# Editing an antibody Fv against barstar

The target is barstar (barnase inhibitor) from Flavobacterium croceum.

Target sequence: MNKDTIKQALLLNGAKCNTKQELFSYFASKLDFPDYFGNNWDAFEEIINDISYKNVVIFYNLEQCLPNDTENKTILFDILNQYNQDNKIVFYYLNSAF

Starting Fv, numbered sequentially along each chain: VH: QVQLQQSGAELVKPGASVKLSCKASGYIFTFYHIYWVKQRPGQGLEWIGEIFAWNGFANFNEKFKSKATLTVDKSSSTAYMQLSSLTSEDSAVYYCTRMTSEDYWGQGTLVTVSA VL: DIQMTQSPASLSVSVGETVTITCRASENIDNKLAWYQQKQGKSPQLLVYAASNLADGVPSRFSGSGSGTQYSLKINSLQSEDFGSYYCQHQSLFSVTFGGGTKLEIK

Predicted structure:
Amino acid sequence: MNKDTIKQALLLNGAKCNTKQELFSYFASKLDFPDYFGNNWDAFEEIINDISYKNVVIFYNLEQCLPNDTENKTILFDILNQYNQDNKIVFYYLNSAF
Amino acid sequence: QVQLQQSGAELVKPGASVKLSCKASGYIFTFYHIYWVKQRPGQGLEWIGEIFAWNGFANFNEKFKSKATLTVDKSSSTAYMQLSSLTSEDSAVYYCTRMTSEDYWGQGTLVTVSA
Amino acid sequence: DIQMTQSPASLSVSVGETVTITCRASENIDNKLAWYQQKQGKSPQLLVYAASNLADGVPSRFSGSGSGTQYSLKINSLQSEDFGSYYCQHQSLFSVTFGGGTKLEIK
């Protein structure tokens, strides 16, 4: 992946997602979720499936994302990876390097 | 307690392939990347590539794209690296590591390529 | 791709001396630089991350500094257990680069 692709990417900072509530608010803001978003996993999954981006999405600082919440972190990755195919949304993941 | 346990030393002939393993324990394997690093005797560290254990997506140092293949087995919490078409230049210690602010390294696997 | 130039390649010093090792990046890396120590026959261990943060358990005689393209690792009051090799490392989103290393020998 080159610098031009990275400059065009939407960057999602996992450090902004310490809790489920913070994650829903953060994704809703960064990915422009519709006003009817119900702040639950079923609604999140439905909206993620309907969103189309022309650029890649880079989700970084994964260690700080839901750091003590294994159950919700697993649900998140299941949803993102289920829809991380085709040309709709392509998520690239990175733990913080440092 | 986090541990990365690597497979044992390999003595192999030129042209062969070898598959090295890195078994993770003490943490949720699928939440992290595993990085692979090469070190020839008396030489520095070279990054080979990385793989995200959740989905198996790998990125490589361009130098190693045709040499190395990275895979994971989520059920056994094990990462694998296959090295193909071995030459004497591939004789090295190979490390797996979880490069985070709390880093953990495997003990290394010595690969010796000898006719 | 980003090049990491580390110096010196080797250094022979006495216990109690202060040592500085440098690493220069071919472009600005925004403090995304780590320092590793590797003792003979052992795996590398993280000393410093994000240019200046000490990893857990690292003695305070170690410190990292720098910004942009120029970074340094300093060891105050060198101890006998500090000899070995030191590597700087940069990680971007899809690339990891190590410096060439510095071998620190006790005189």

All structures and binding effects described here are computed predictions, not measurements.

## VH F31N

Grafting VH F31N onto the starting design, our first template, greatly loosens its predicted grip. VH Phe31 lies against target Thr70, Lys73 and Phe77, and the mutant cannot be placed reliably. A small amide is probably a poor substitute for a ring on this helical surface.

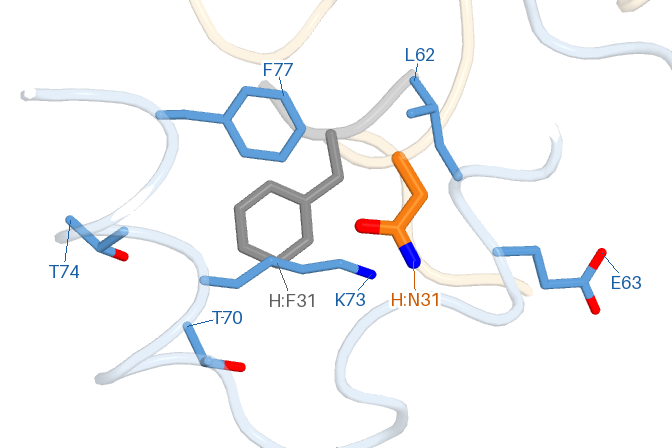
VH F31N beside target Thr70, Lys73 and Phe77, with the old side chain gray, the new one orange and target residues blue. Only one of the repeated predictions is pictured each time, with dashes for its possible hydrogen bonds; the discussion ignores those that don't recur across predictions.

## VH I28T, F31M and Y32F

Predicted affinity drops steeply with VH I28T, F31M and Y32F. In the template, VH Ile28 meets target Thr70 and VH Tyr32 meets target Glu63. The mutant has no dependable pose; losing the VH Phe31 ring again is a plausible cause, though not isolated.

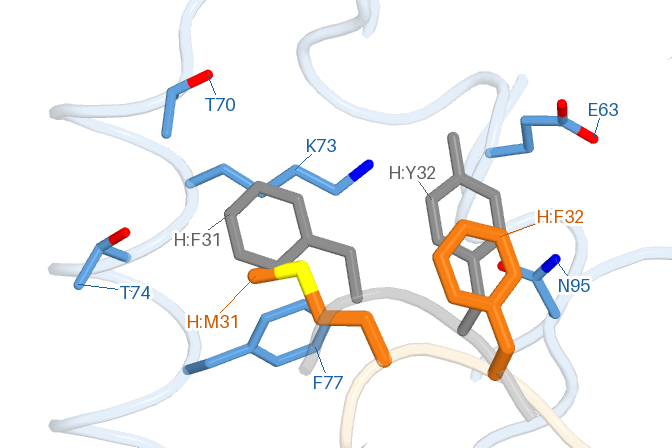
VH F31M and Y32F near target Glu63, Lys73 and Phe77.

## VH I28L and E50Q, VL Q91L

Carrying VH I28L and E50Q with VL Q91L, the Fv is expected to bind far more weakly than the template. VH Glu50 and VL Gln91 only graze the target around Leu94, so their contacts do not explain why no clear binding mode remains.

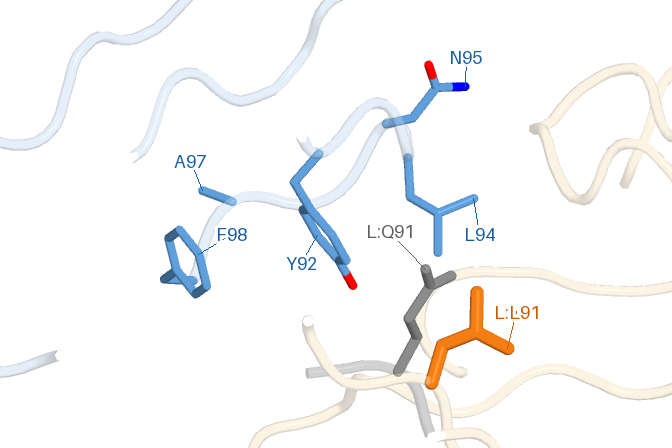
VL Q91L near target Leu94, Asn95 and Phe98.

## VH F52I, F57W and M99N

According to the prediction, the VH F52I, F57W and M99N mutant binds far worse, and its placement is uncertain. Of the replaced residues, only VH Phe52 is well engaged, against target Leu62, Phe77 and Tyr93, making its loss the leading suspect.

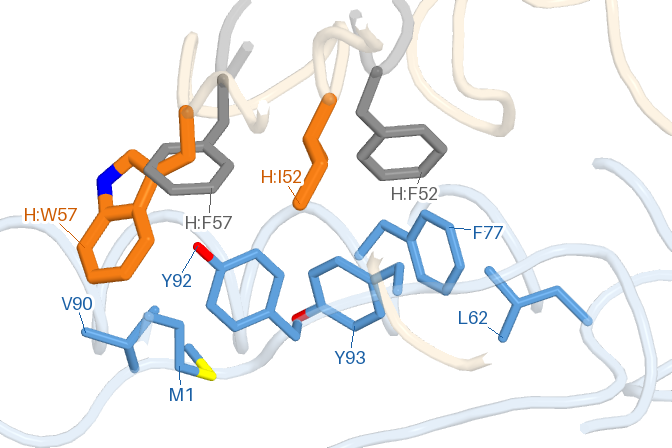
VH F52I and F57W near target Leu62, Phe77, Tyr92 and Tyr93.

## VL S92Y and L93F

The predicted effect of VL S92Y and L93F is stronger binding. VL Phe93 keeps the leucine's contacts with target Ile6, Ile58 and Leu94 and also reaches target Leu11 and Phe98, whereas VL Tyr92 just brushes target Ile6. Fuller coverage of this hydrophobic patch probably helps, although the edits are not separated. Both enter the template.

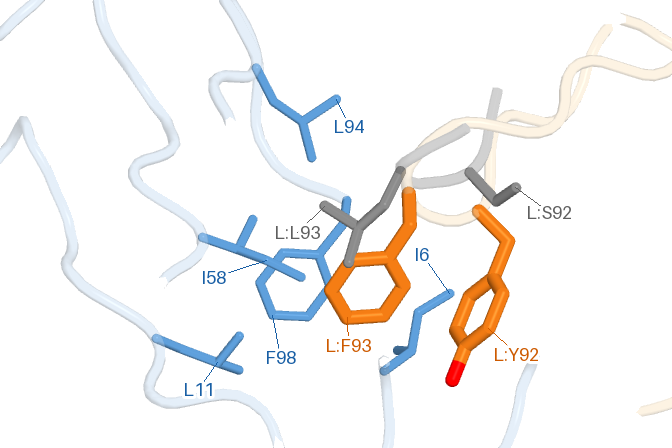
VL S92Y and L93F with target Ile6, Leu11, Ile58, Leu94 and Phe98.

## VH F57R, VL F93S and F94L

Putting VH F57R, VL F93S and VL F94L into the template sharply weakens its modelled hold. VL Ser93 gives up nearly the whole hydrophobic patch, and VL Leu94 loses target Ile58. A new hydrogen bond from VH Arg57 to the backbone of target Phe91 apparently cannot compensate.

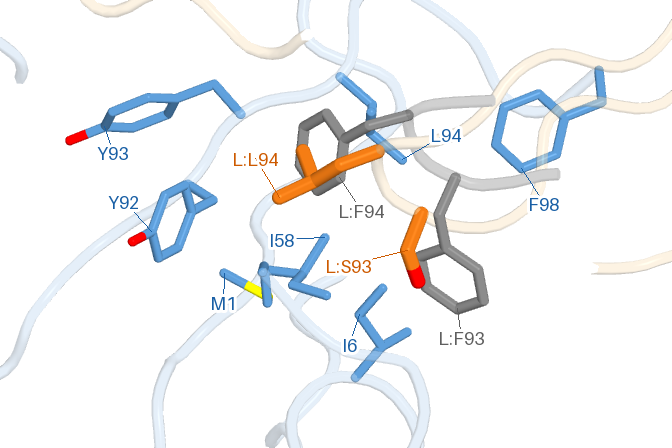
VL F93S and F94L with target Ile6, Ile58 and Leu94.

## VH H33N

Computed affinity rises with VH H33N. Asparagine keeps the histidine's hydrogen bonds to target Asn95 and the target Tyr93 backbone, while shedding the ring's packing against target Tyr93 and Leu94. The smaller group may satisfy the same polar partners with less crowding. The edit is carried forward.

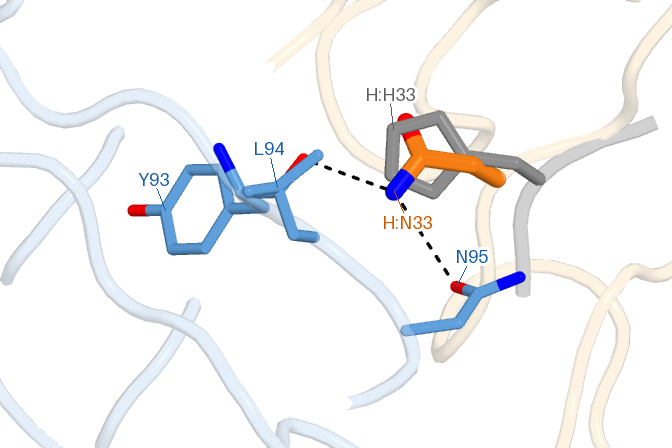
VH H33N with target Tyr93, Leu94 and Asn95.

## VH I28T, N59F and T100G

With VH I28T, N59F and T100G, the Fv is predicted to be a stronger binder, and becomes the new template. VH Phe59 rests on target Met1 and Tyr92, which asparagine only skimmed. VH Thr28 and Gly100 make less contact than their predecessors, but VH Tyr32 gains target Leu62 and a hydrogen bond to target Lys73. The new ring, a loop adjustment allowed by glycine, or both could be responsible.

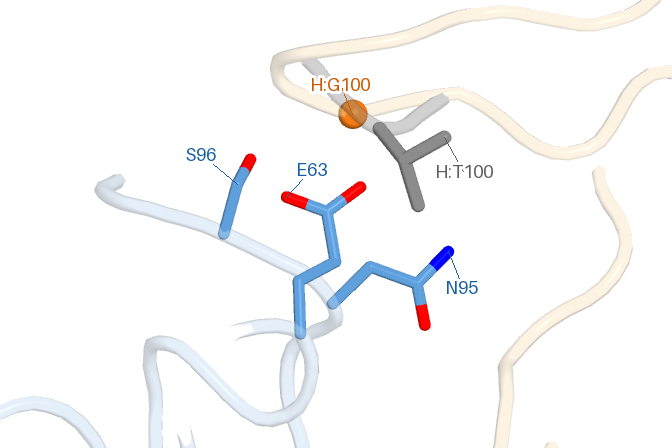
VH T100G with target Glu63, Asn95 and Ser96.

## VH N33I, VL K32F and F93M

The prediction has the VH N33I, VL K32F and VL F93M mutant binding about as well as the template, which stays unchanged. VH Ile33 trades side-chain hydrogen bonds for nonpolar contact, VL Phe32 adds target Ala97, and VL Met93 loses target Leu11 and Phe98. Gains and losses may cancel.

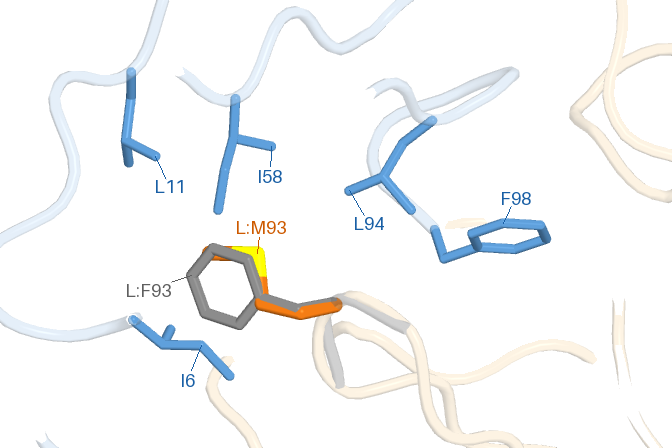
VL F93M with target Ile6, Leu11, Ile58 and Phe98.

## VH F31L, W54Y and M99L

The expected effect of VH F31L, W54Y and M99L is much weaker binding. VH Leu31 loses target Thr70 and Thr74; VH Tyr54 also loses the latter, though it hydrogen-bonds to target Asp78. The backbone bond from VH position 99 to target Asn95 goes too. The smaller side chains seem to leave the helix poorly covered.

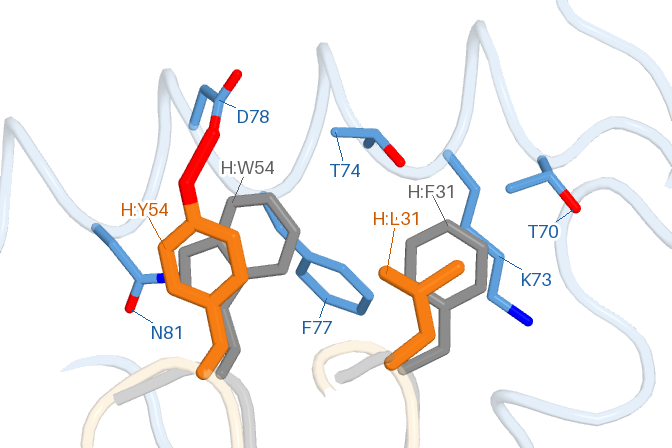
VH F31L and W54Y with target Thr70, Thr74, Phe77 and Asp78.

## VH T28S

Introducing VH T28S into the template loosens its predicted grip. Threonine touches target Thr70 lightly, while serine makes no lasting contact. The missing methyl may matter, but so faint a contact hardly explains the loss.

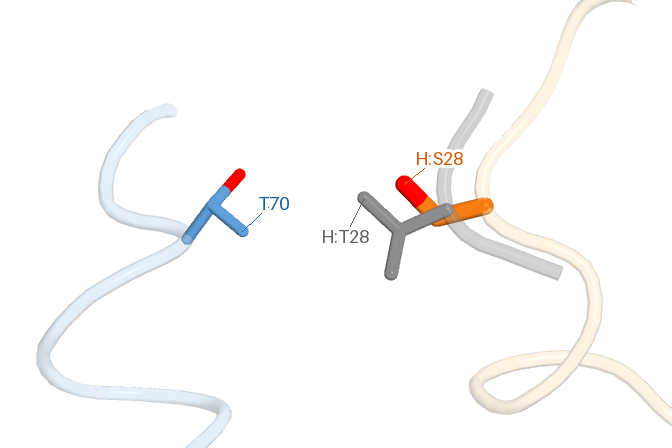
VH T28S beside target Thr70.

## VH F52M and M99T

Modelled affinity falls a long way with VH F52M and M99T. VH Met52 keeps target Tyr93 and picks up target Tyr92, but leaves target Leu62 and Phe77. The Fv shifts, and VH positions 33 and 99 lose their backbone bonds to target Asn95. A flexible methionine may seat the Fv less well than a ring.

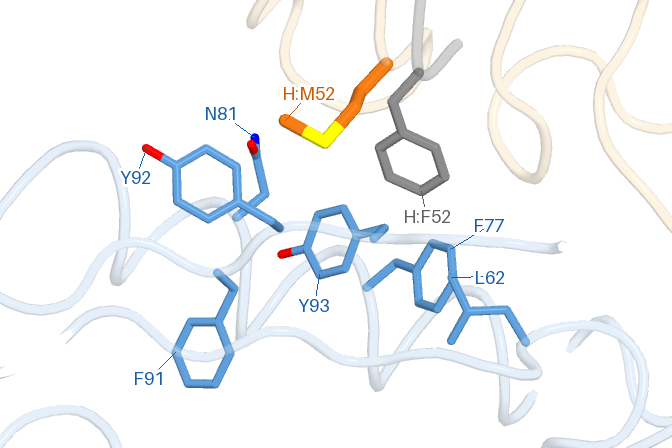
VH F52M with target Leu62, Phe77, Tyr92 and Tyr93.

## VH F52L

Carrying VH F52L alone, the Fv is predicted to bind far more weakly. Leucine meets target Tyr92 instead of target Leu62, Phe77 and Tyr93, and hydrogen bonds disappear between VH Tyr32 and target Lys73 and between VH Asn33 and target Asn95. Hydrophobicity alone seems insufficient: the ring's shape probably keeps neighbouring contacts aligned.

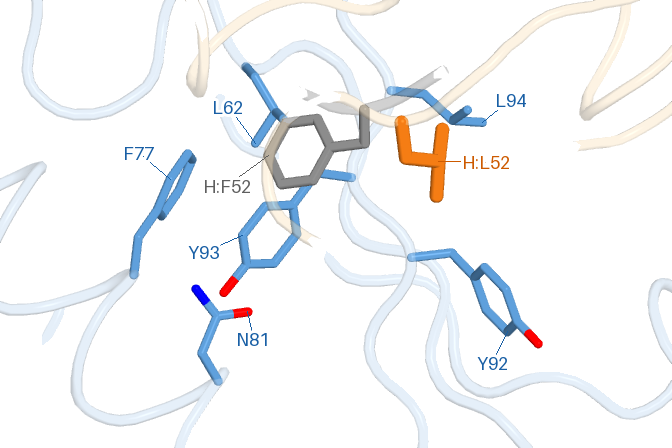
VH F52L with target Leu62, Phe77, Tyr92 and Tyr93.

## VH F31Q, W54G and F57L

As computed, the VH F31Q, W54G and F57L mutant binds far worse than the template. On the helix, VH Gln31 retains only target Phe77, and glycine gives up almost all of VH Trp54's contact with target Thr74, Phe77, Asp78 and Asn81. VH Leu57 still meets target Tyr92, so the uncovered helix is the likelier cause.

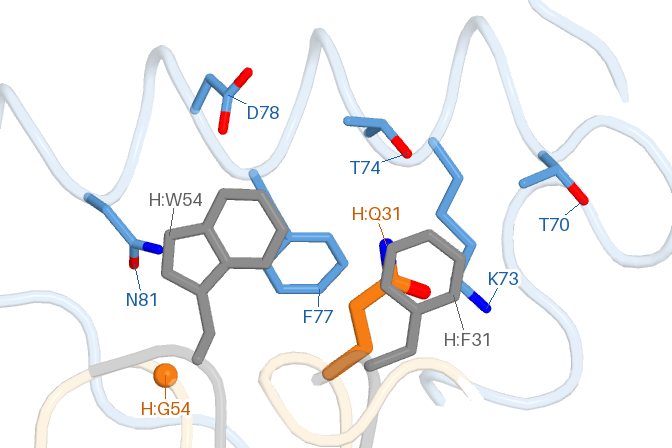
VH F31Q and W54G with target Thr74, Phe77, Asp78 and Asn81.

## VH Y32I and R98I, VL Y92K

The modelled result of VH Y32I and R98I with VL Y92K is much weaker binding. VH Ile32 loses the tyrosine's contacts with target Leu62, Glu63 and Asn95, and has no hydroxyl for target Lys73. VH Ile98 loses arginine's faint contacts, VL Lys92 leaves target Ile6, and the Fv moves. The lost VH tyrosine looks most costly, but the blame may be shared.

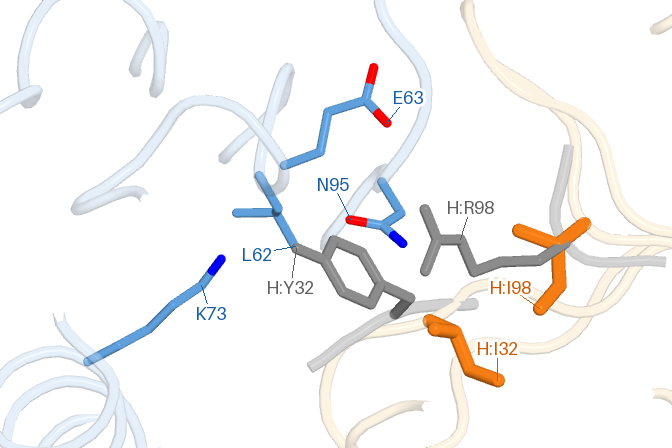
VH Y32I and R98I with target Leu62, Glu63, Lys73 and Asn95.

## VH F31M, N33R and F57V

Adding VH F31M, N33R and F57V to the template greatly weakens its predicted hold, leaving no trustworthy pose. The rings facing the target's helix and its Tyr92 are removed, and arginine may be too long for the spot where VH Asn33 bonds to target Tyr93 and Asn95.

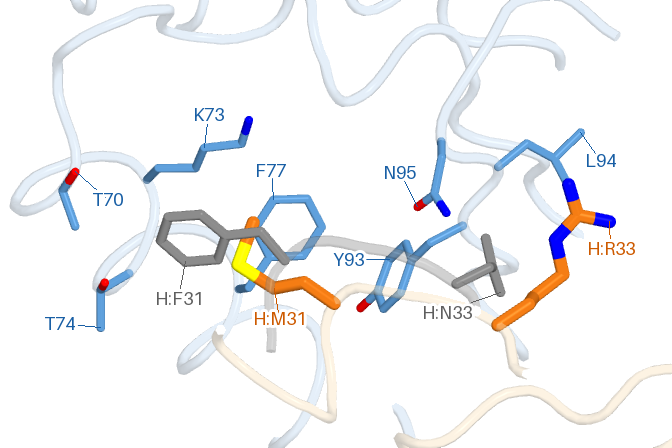
VH F31M and N33R with target Phe77, Tyr93 and Asn95.

## What this barstar wants from a binder

The best design carries VH I28T, H33N, N59F and T100G with VL S92Y and L93F. It is predicted to bind far better than the start, with a confidently modelled interface.

Final Fv: VH: QVQLQQSGAELVKPGASVKLSCKASGYTFTFYNIYWVKQRPGQGLEWIGEIFAWNGFAFFNEKFKSKATLTVDKSSSTAYMQLSSLTSEDSAVYYCTRMGSEDYWGQGTLVTVSA VL: DIQMTQSPASLSVSVGETVTITCRASENIDNKLAWYQQKQGKSPQLLVYAASNLADGVPSRFSGSGSGTQYSLKINSLQSEDFGSYYCQHQYFFSVTFGGGTKLEIK

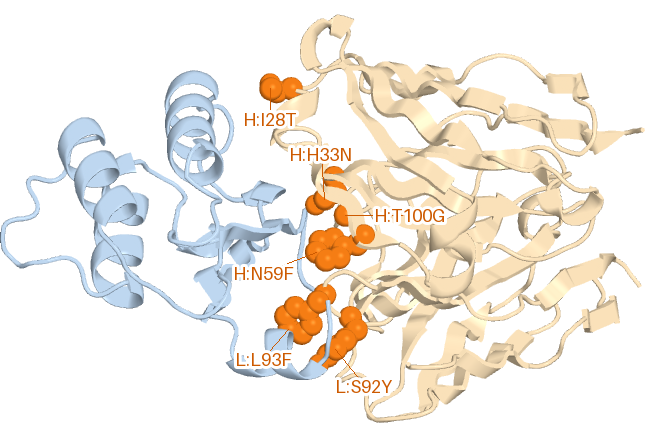
The final complex, with the target pale blue, the binder pale orange and side chains that differ from the start as orange spheres.

The predictions favor aromatic side chains around target Phe77: VH Phe31, Phe52 and Trp54. Single edits support the two phenylalanines, while the tryptophan is only changed alongside other residues. They also favor large hydrophobes at VL positions 93 and 94, over target Ile6, Leu11, Ile58 and Leu94, and possibly a ring at VH position 59 against target Met1 and Tyr92.

Among the polar contacts, they favor VH Tyr32, which bonds to target Lys73, and a compact residue at VH position 33, facing target Tyr93 and Asn95. Asparagine does better than histidine there, and isoleucine is tolerated in combination with other edits.

The changes to avoid are swapping the central rings for small or polar residues, putting even leucine at VH position 52, and trimming VH Thr28 to serine. In these mutants, new hydrogen bonds do not rescue predicted binding once that aromatic packing is lost.